Mutating an antibody Fv against ClpS

Our target is the ATP-dependent Clp protease adapter protein ClpS from Herpetosiphon: MNTRRDVATAEPQTTTDVELDFITLSDEELEKPYRVILQNDDITPMEVVVWVLEKVFEQSFEQAKRIMIEAHVKGHALVTILPFKEASARVYSAQSRARDMGFPLVLFLEPDF

Our starting binder is this antibody Fv: VH: QVQLQESGPGLVKPSETLSLTCTVSGFSLSSSAVHWVRQAPGKGLEWLGVIYSNGFEYYNTPFTSRLTISVDTSKNQFSLKLSSVTAADTAVYYCARQDKNTIDHWGQGTLVTVSS VL: EIVLTQSPDFQSVTPKEKVTITCRASQSVNYVLHWYQQKPDQSPKLLIKHASQLLSGIPSRFSGSGSGTDFTLTINSLEAEDAATYYCQQAFKFPYTFGQGTKLEIK

A model of the two together, with the target as the first chain:
Amino acid sequence: MNTRRDVATAEPQTTTDVELDFITLSDEELEKPYRVILQNDDITPMEVVVWVLEKVFEQSFEQAKRIMIEAHVKGHALVTILPFKEASARVYSAQSRARDMGFPLVLFLEPDF
Amino acid sequence: QVQLQESGPGLVKPSETLSLTCTVSGFSLSSSAVHWVRQAPGKGLEWLGVIYSNGFEYYNTPFTSRLTISVDTSKNQFSLKLSSVTAADTAVYYCARQDKNTIDHWGQGTLVTVSS
Amino acid sequence: EIVLTQSPDFQSVTPKEKVTITCRASQSVNYVLHWYQQKPDQSPKLLIKHASQLLSGIPSRFSGSGSGTDFTLTINSLEAEDAATYYCQQAFKFPYTFGQGTKLEIK
């Protein structure tokens, strides 16, 4: 009969470690680099896009302008590369700010590995 | 139920500052904005600027040096200040709500006359 | 700045007739063009958003069409209460701009 003390051995750790790592993402996975991609849309004014890039992704005005123009011309543009944890938080913040202004701005993440 | 009401002095002297207040009710400020638009007597509509509750603001190019728009969410009030006015600034001034991405409700407007 | 040019500036119209007002943008505004009605001594009233979406409570005789640079407001079977000035407005790019207006009067 196995007890909690038996579960503390290495054998239960194989399956349990995978499930715990999946539930609480490891520090290593949170630090993996991701590309933050700006998606073009037909509604959000360019000045709002620039403002969001400056405010949320700390882009200079000139950098934000170039990114916005690229997204407009090509349909999408690279904003920056950030660790997964930070990238996710900033994408959420950017989209939330845009939604609070009534605009459907979208950014998404791609692995940079 | 959405209401916007402009208020302020109807007469302003040249070179002084025009100050208006827009008091709003019946909607949430968290996902909306107020625009200011004016209309000179017998003329068309002229967009002045916008402020969102999150701090984004934009002014029409001719007004960037003279116009300030602000919001006080605790009072449900938006304000407009236009400095150094001339007779060309005589107009009916409107505040108007943006819901989602469209200006959908307008105040009744207030006439401001710039005269000596 | 995106300039919106309306046509005609003024039109005197017989009741029951079809009225067409055009709005031409100096550059593309995609679908982000709105139509407002302003009756004498009243505030503007939103009729149509995003080129063709009729607002709740607006009579079905009003319709809008177009995209890009060329837009049309249509009033099928004009009624006396439709005497007003009509403005197109773009919200695609700051600064927002209005057309110069089209005044409709009843003959």

The site combines ClpS helix residues, including Met46, Glu47, Val48, Trp51 and Met101, with loop residues such as Asp42, Ile43, Pro45 and Phe103. I label binder residues HC or LC for heavy or light chain, numbering each sequentially; unlabelled residues belong to ClpS. Every structure and outcome here is computed, with nothing measured at the bench.

Mutant 1. We begin with HC Asn54Ile + HC Lys100Phe. HC Asn54 rests against Trp51 and Met101, while HC Lys100 grazes Met101 and Gly102. Evaluated for binding, the pair is predicted to be strongly unfavorable. No reliable pose emerges, so contacts cannot tell us which hydrophobic replacement hurts.

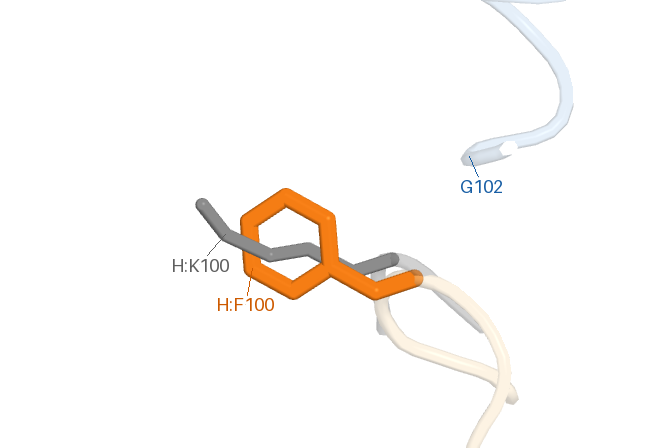
HC Lys100Phe is overlaid on the starting pose near Gly102, with the old side chain gray, the new one orange and the target blue. In every panel, a dashed line is a polar contact in that particular model; the description keeps to bonds found in a majority of the models.

Mutant 2. LC Phe92Lys replaces a ring that only brushes Asp42 and Pro45. Here's my read on the prediction: probably a gain in affinity. The lysine hydrogen-bonds to the Asp42 backbone, and LC Tyr31 gains contact with Asp42. A flexible donor plausibly suits this loop better than an underused ring. This becomes the current lead.

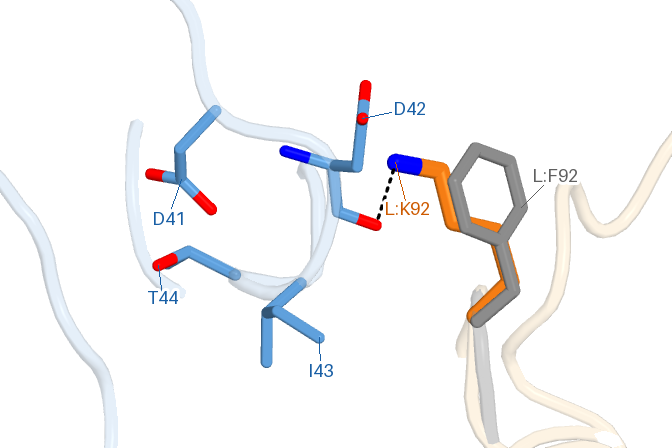
LC Phe92Lys is shown with Asp41, Asp42, Ile43 and Thr44.

Mutant 3. HC Tyr52Thr changes a residue lying against Met101 and Phe103. Swapping it in is expected to leave a much weaker binder. The complex has no dependable pose; I suspect threonine is too short to cover that hydrophobic patch.

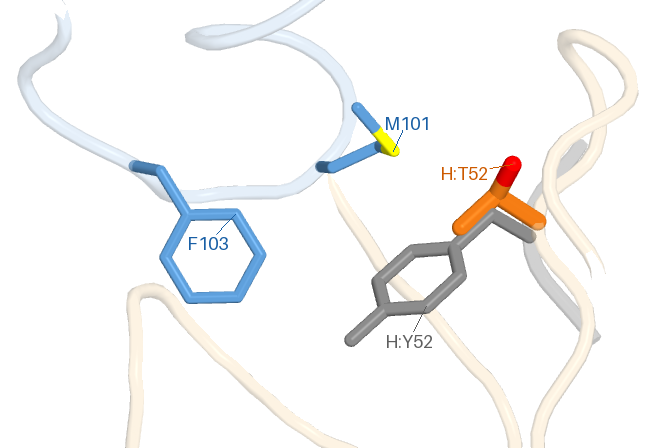
HC Tyr52Thr is shown with Met101 and Phe103.

Mutant 4. Next is HC Tyr52Val + HC Phe56Ile + HC Lys100Leu. The tyrosine covers Met101 and Phe103, the phenylalanine spans Glu47, Val48, Trp51 and Met101, and the lysine skims Met101 and Gly102. The computed call on binding is strongly unfavorable. The antibody relocates, putting valine on Val73, isoleucine on Glu70, Val73 and Lys74, and leucine on Lys65. Losing two rings may remove its anchorage at the original site.

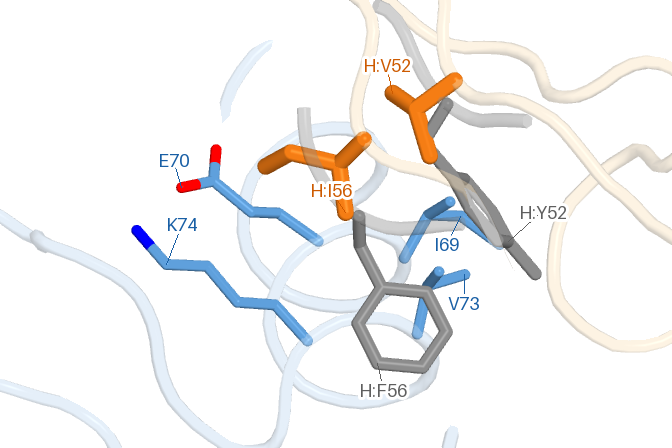
HC Tyr52Val + HC Phe56Ile is shown in overlay with Ile69, Glu70, Val73 and Lys74.

Mutant 5. In HC Lys100Glu + LC Tyr31Lys, the old lysine hardly reaches Met101 and Gly102, and the tyrosine contacts Asp42 and Ile43. My read is a probable gain in predicted affinity. HC Glu100 settles against Ile43, while LC Lys31 makes no lasting contact. LC Lys92 trades its Asp42 bond for bonds with Met46 and His72. Positive charge near the acidic loop might help, but neither mutation is isolated. Both enter the current lead.

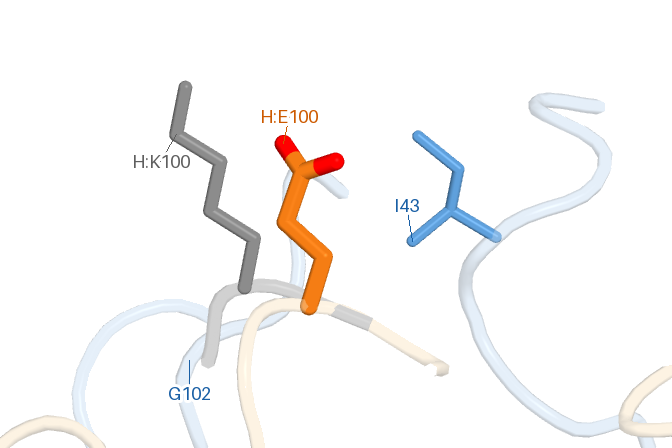
HC Lys100Glu is shown in overlay with Ile43 and Gly102.

Mutant 6. Now take HC Gln98Asn + LC Lys92Asn. The glutamine bonds to the Met101 backbone and touches Phe103; the lysine engages Met46 and His72. This swap is predicted to weaken binding greatly. HC Asn98 scarcely reaches Met101, and LC Asn92 bonds to the Asp42 backbone. HC Asn101 leaves Ile43, and LC Phe94 loses its backbone hydrogen bond to Glu47. Polarity without reach seems insufficient.

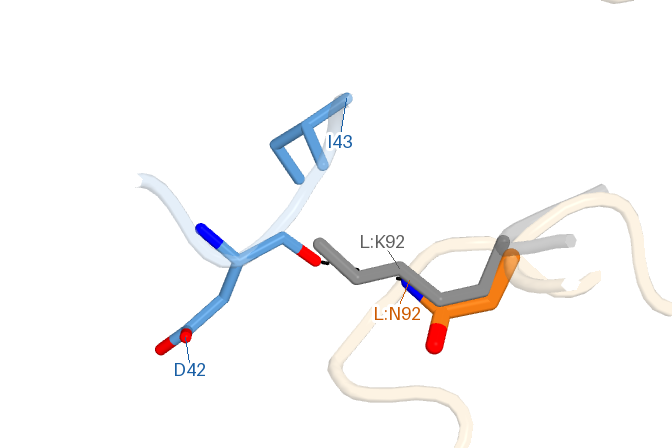
LC Lys92Asn is shown in overlay with Asp42 and Ile43.

Mutant 7. Consider HC Ser31Asp + HC Asn101Trp + LC Lys92His. The serine skirts Arg99 through Gly102, the asparagine bonds to the Asp42 backbone and touches Ile43, and the lysine holds Met46 and His72. For binding, the prediction is strongly unfavorable. No convincing pose appears. Tryptophan may crowd the loop, though any of the three could be responsible.

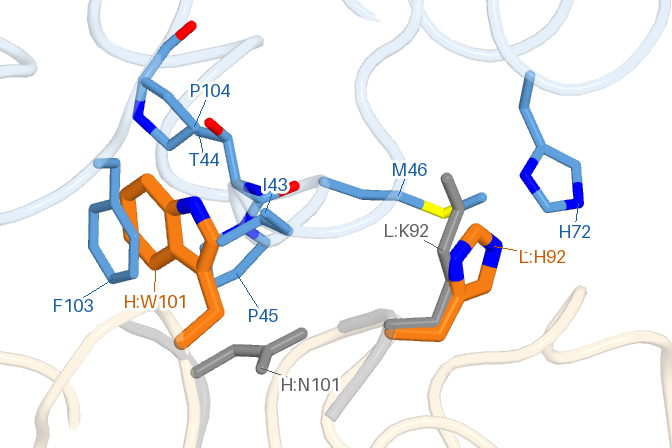
HC Asn101Trp + LC Lys92His is overlaid on the lead's pose near Ile43, Met46, His72 and Phe103.

Mutant 8. Here we have HC Phe56Val + HC Tyr58Val + HC Asn101Ile. Both rings touch Glu47, the phenylalanine also covers Val48, Trp51 and Met101, and the asparagine meets Asp42 and Ile43. I read the prediction as a probable large loss in affinity. The pose is uncertain. These branched side chains offer neither broad faces nor hydrogen bonds, which may explain it.

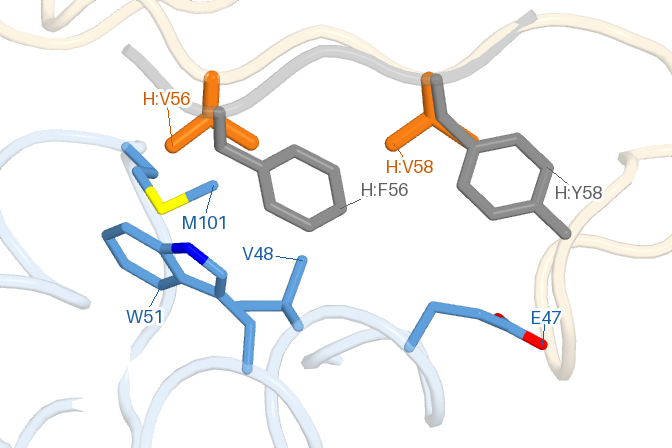
HC Phe56Val + HC Tyr58Val is overlaid on the lead's pose near Glu47, Val48, Trp51 and Met101.

Mutant 9. HC Asn54Asp + LC Lys92Asn alters an asparagine on Met101 and the lysine on Met46 and His72. Swapping these in is expected to give a far weaker binder. HC Asp54 contacts Trp51 and Met101, possibly an awkward setting for a charge. As in mutant 6, LC Asn92 bonds to the Asp42 backbone while LC Phe94 loses its Glu47 bond, casting suspicion on the shared mutation.

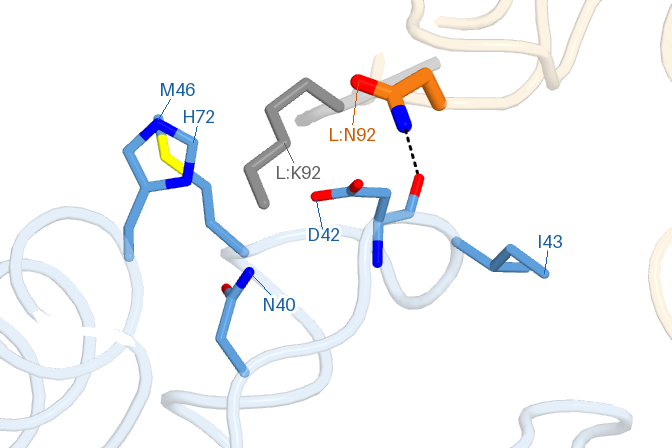
LC Lys92Asn is shown with Asp42, Met46 and His72.

Mutant 10. In HC Ser30Asn + HC Gln98Met + HC Glu100Ala, the serine brushes Arg99 and Asp100, the glutamine bonds to the Met101 backbone, and the glutamate touches Ile43. The computed verdict on binding is strongly unfavorable. HC Asn30 stays peripheral, HC Ala100 meets Phe103, and HC Met98 finds no stable partner. HC Asn101 gains a bond to the Ile43 backbone, while LC Asn30 leaves Asp42. Losing glutamine's hydrogen bond is a plausible cause.

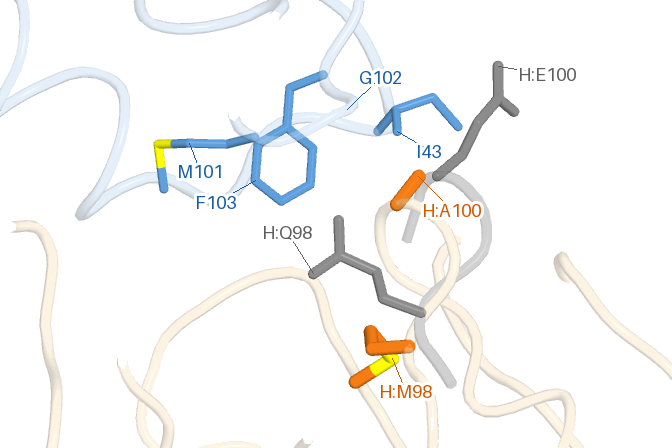
HC Gln98Met + HC Glu100Ala is shown with Ile43, Met101 and Phe103.

Mutant 11. Next comes HC Phe56Tyr + LC Val32Tyr + LC Lys93Asn. The phenylalanine covers the patch around Trp51, the valine touches Asp42, and the lysine contacts Met46 and salt-bridges Glu47. My read: probably a large drop in predicted affinity. Without a trustworthy pose, I can only suggest added bulk or the missing charge.

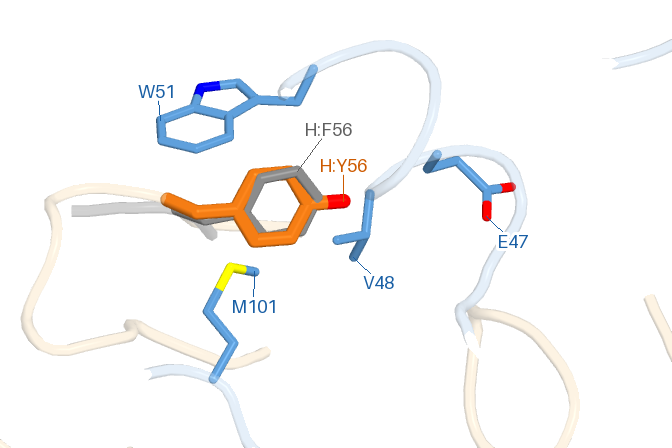
HC Phe56Tyr is shown with Glu47, Val48, Trp51 and Met101.

Mutant 12. HC Ser32His + HC Tyr52Phe changes a serine grazing Asp100 and the tyrosine on Met101 and Phe103. The swap is predicted to leave a weaker binder. HC Phe52 keeps both contacts, and HC His32 has no consistent partner. The contacts don't explain this loss.

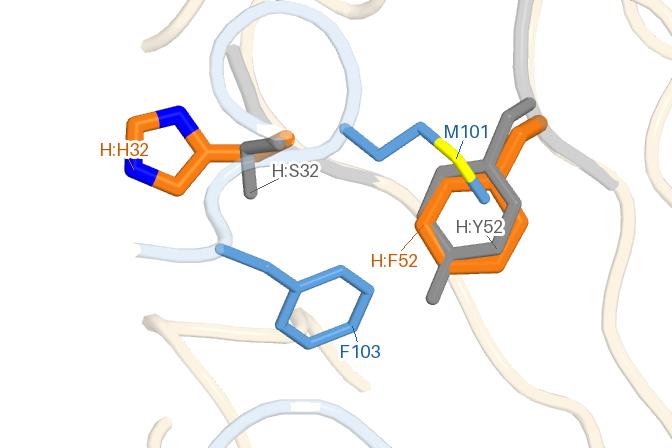
HC Ser32His + HC Tyr52Phe is shown with Met101 and Phe103.

Mutant 13. HC Ser31Thr adds a methyl group to a residue skirting Arg99 through Gly102. Evaluated for binding, it is predicted to be about neutral. Threonine just brushes Asp100, and LC Lys92 gains a bond to the Thr44 backbone. This edge position apparently tolerates a small change, but we keep the current lead.

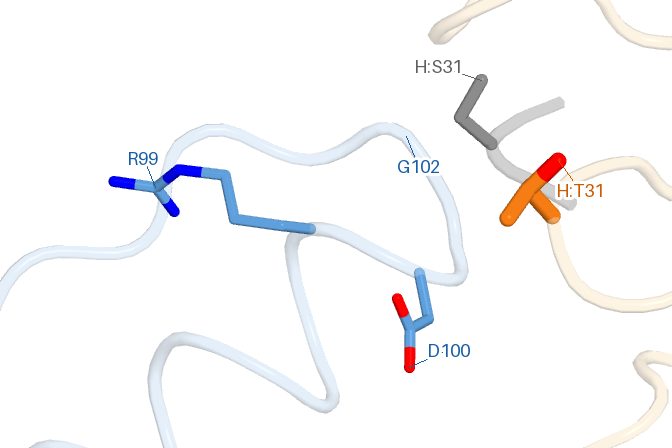
HC Ser31Thr is shown with Arg99, Asp100 and Gly102.

Mutant 14. In LC Asn30Ser + LC Lys93Arg + LC Tyr96Phe, the asparagine hydrogen-bonds to Asp42, the lysine meets Met46 and Glu47, and the tyrosine touches Pro45. Here's my read on the prediction: probably higher affinity. LC Ser30 touches Asp42 without the bond, and LC Arg93 preserves the packing and Glu47 salt bridge. LC Phe96 has no regular contact, and HC Tyr58 leaves Glu47. These changes don't explain the gain. All three mutations join the current lead.

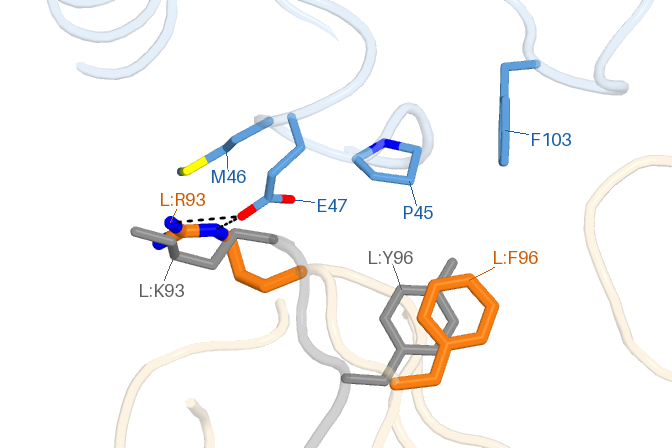
LC Lys93Arg + LC Tyr96Phe is shown with Pro45, Met46, Glu47 and Phe103.

Mutant 15. HC Tyr52Leu + LC Arg93Leu replaces the ring on Met101 and the arginine on Met46 and Glu47. With these swapped in, binding is expected to be far weaker. No reliable pose results. Leucine supplies neither an aromatic face nor a charge, and either absence could matter.

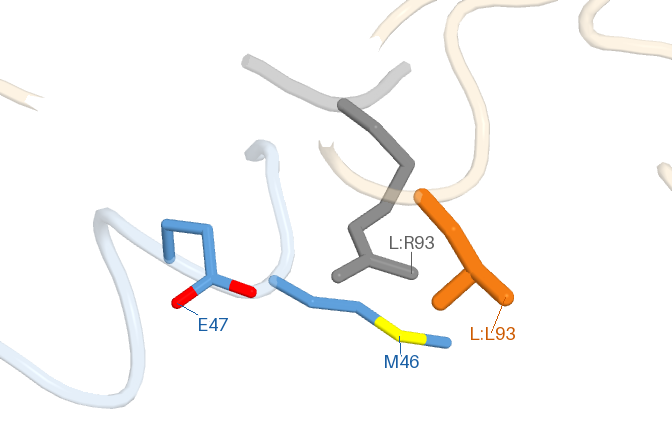
LC Arg93Leu is shown with Met46 and Glu47.

Mutant 16. HC Tyr52Val + LC Lys92Leu changes the ring on Met101 and a lysine that now only skims Asp41 through Glu47. The computed call on binding is strongly unfavorable. Valine still touches Met101, leucine meets Ile43, and HC Tyr58 regains Glu47. However, HC Asn54 loses Met101, HC Phe56 loses Glu47, and LC Ser30 loses Asp42, suggesting a broadly loosened fit.

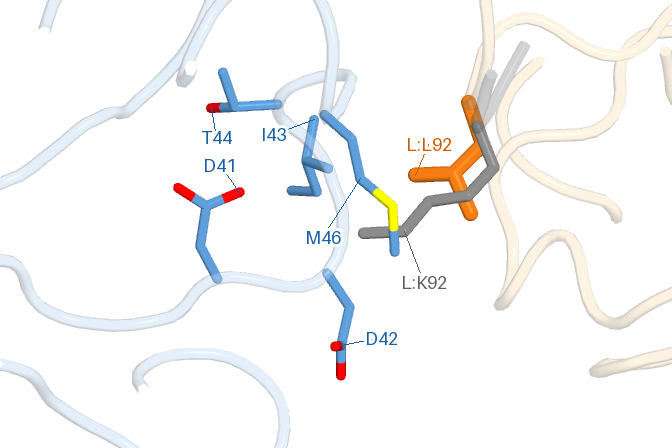
LC Lys92Leu is shown with Asp42, Ile43 and Met46.

The best design overall is mutant 14, predicted to bind far better than the start. It carries HC Lys100Glu + LC Asn30Ser + LC Tyr31Lys + LC Phe92Lys + LC Lys93Arg + LC Tyr96Phe.

Here is its sequence: VH: QVQLQESGPGLVKPSETLSLTCTVSGFSLSSSAVHWVRQAPGKGLEWLGVIYSNGFEYYNTPFTSRLTISVDTSKNQFSLKLSSVTAADTAVYYCARQDENTIDHWGQGTLVTVSS VL: EIVLTQSPDFQSVTPKEKVTITCRASQSVSKVLHWYQQKPDQSPKLLIKHASQLLSGIPSRFSGSGSGTDFTLTINSLEAEDAATYYCQQAKRFPFTFGQGTKLEIK

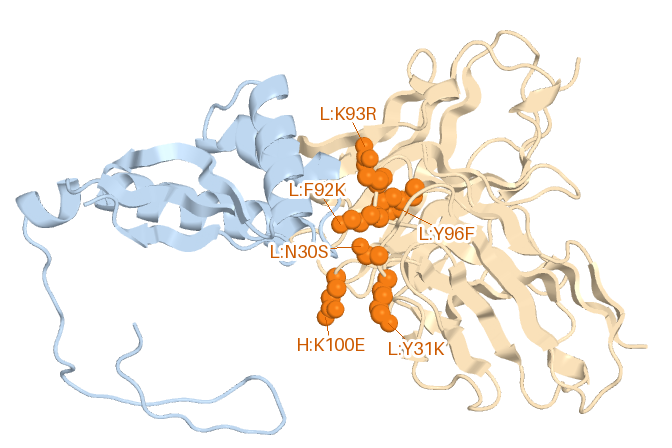
The whole final complex shows ClpS in pale blue and the binder in pale orange, with side chains that differ from the start as orange spheres.

So what does ClpS want? Over the hydrophobic surface around Trp51 and Met101, the predictions favor the rings of HC Tyr52 and HC Phe56, with the clearest evidence for the tyrosine. Around them they favor neutral amides: HC Gln98 reaching the Met101 backbone, HC Asn54 bonding to the Arg97 backbone, and HC Asn101 against Ile43 and Phe103.

Along the acidic stretch from Asp41 to Glu47, they favor lysine at LC 92, a positive side chain at LC 93, and an intact backbone bond from LC Phe94 to Glu47. They disfavor shrinking those heavy-chain rings, shortening or removing the HC 98 amide, adding bulk beside Ile43, and removing those positive charges, although most of these warnings rest on mutations made together.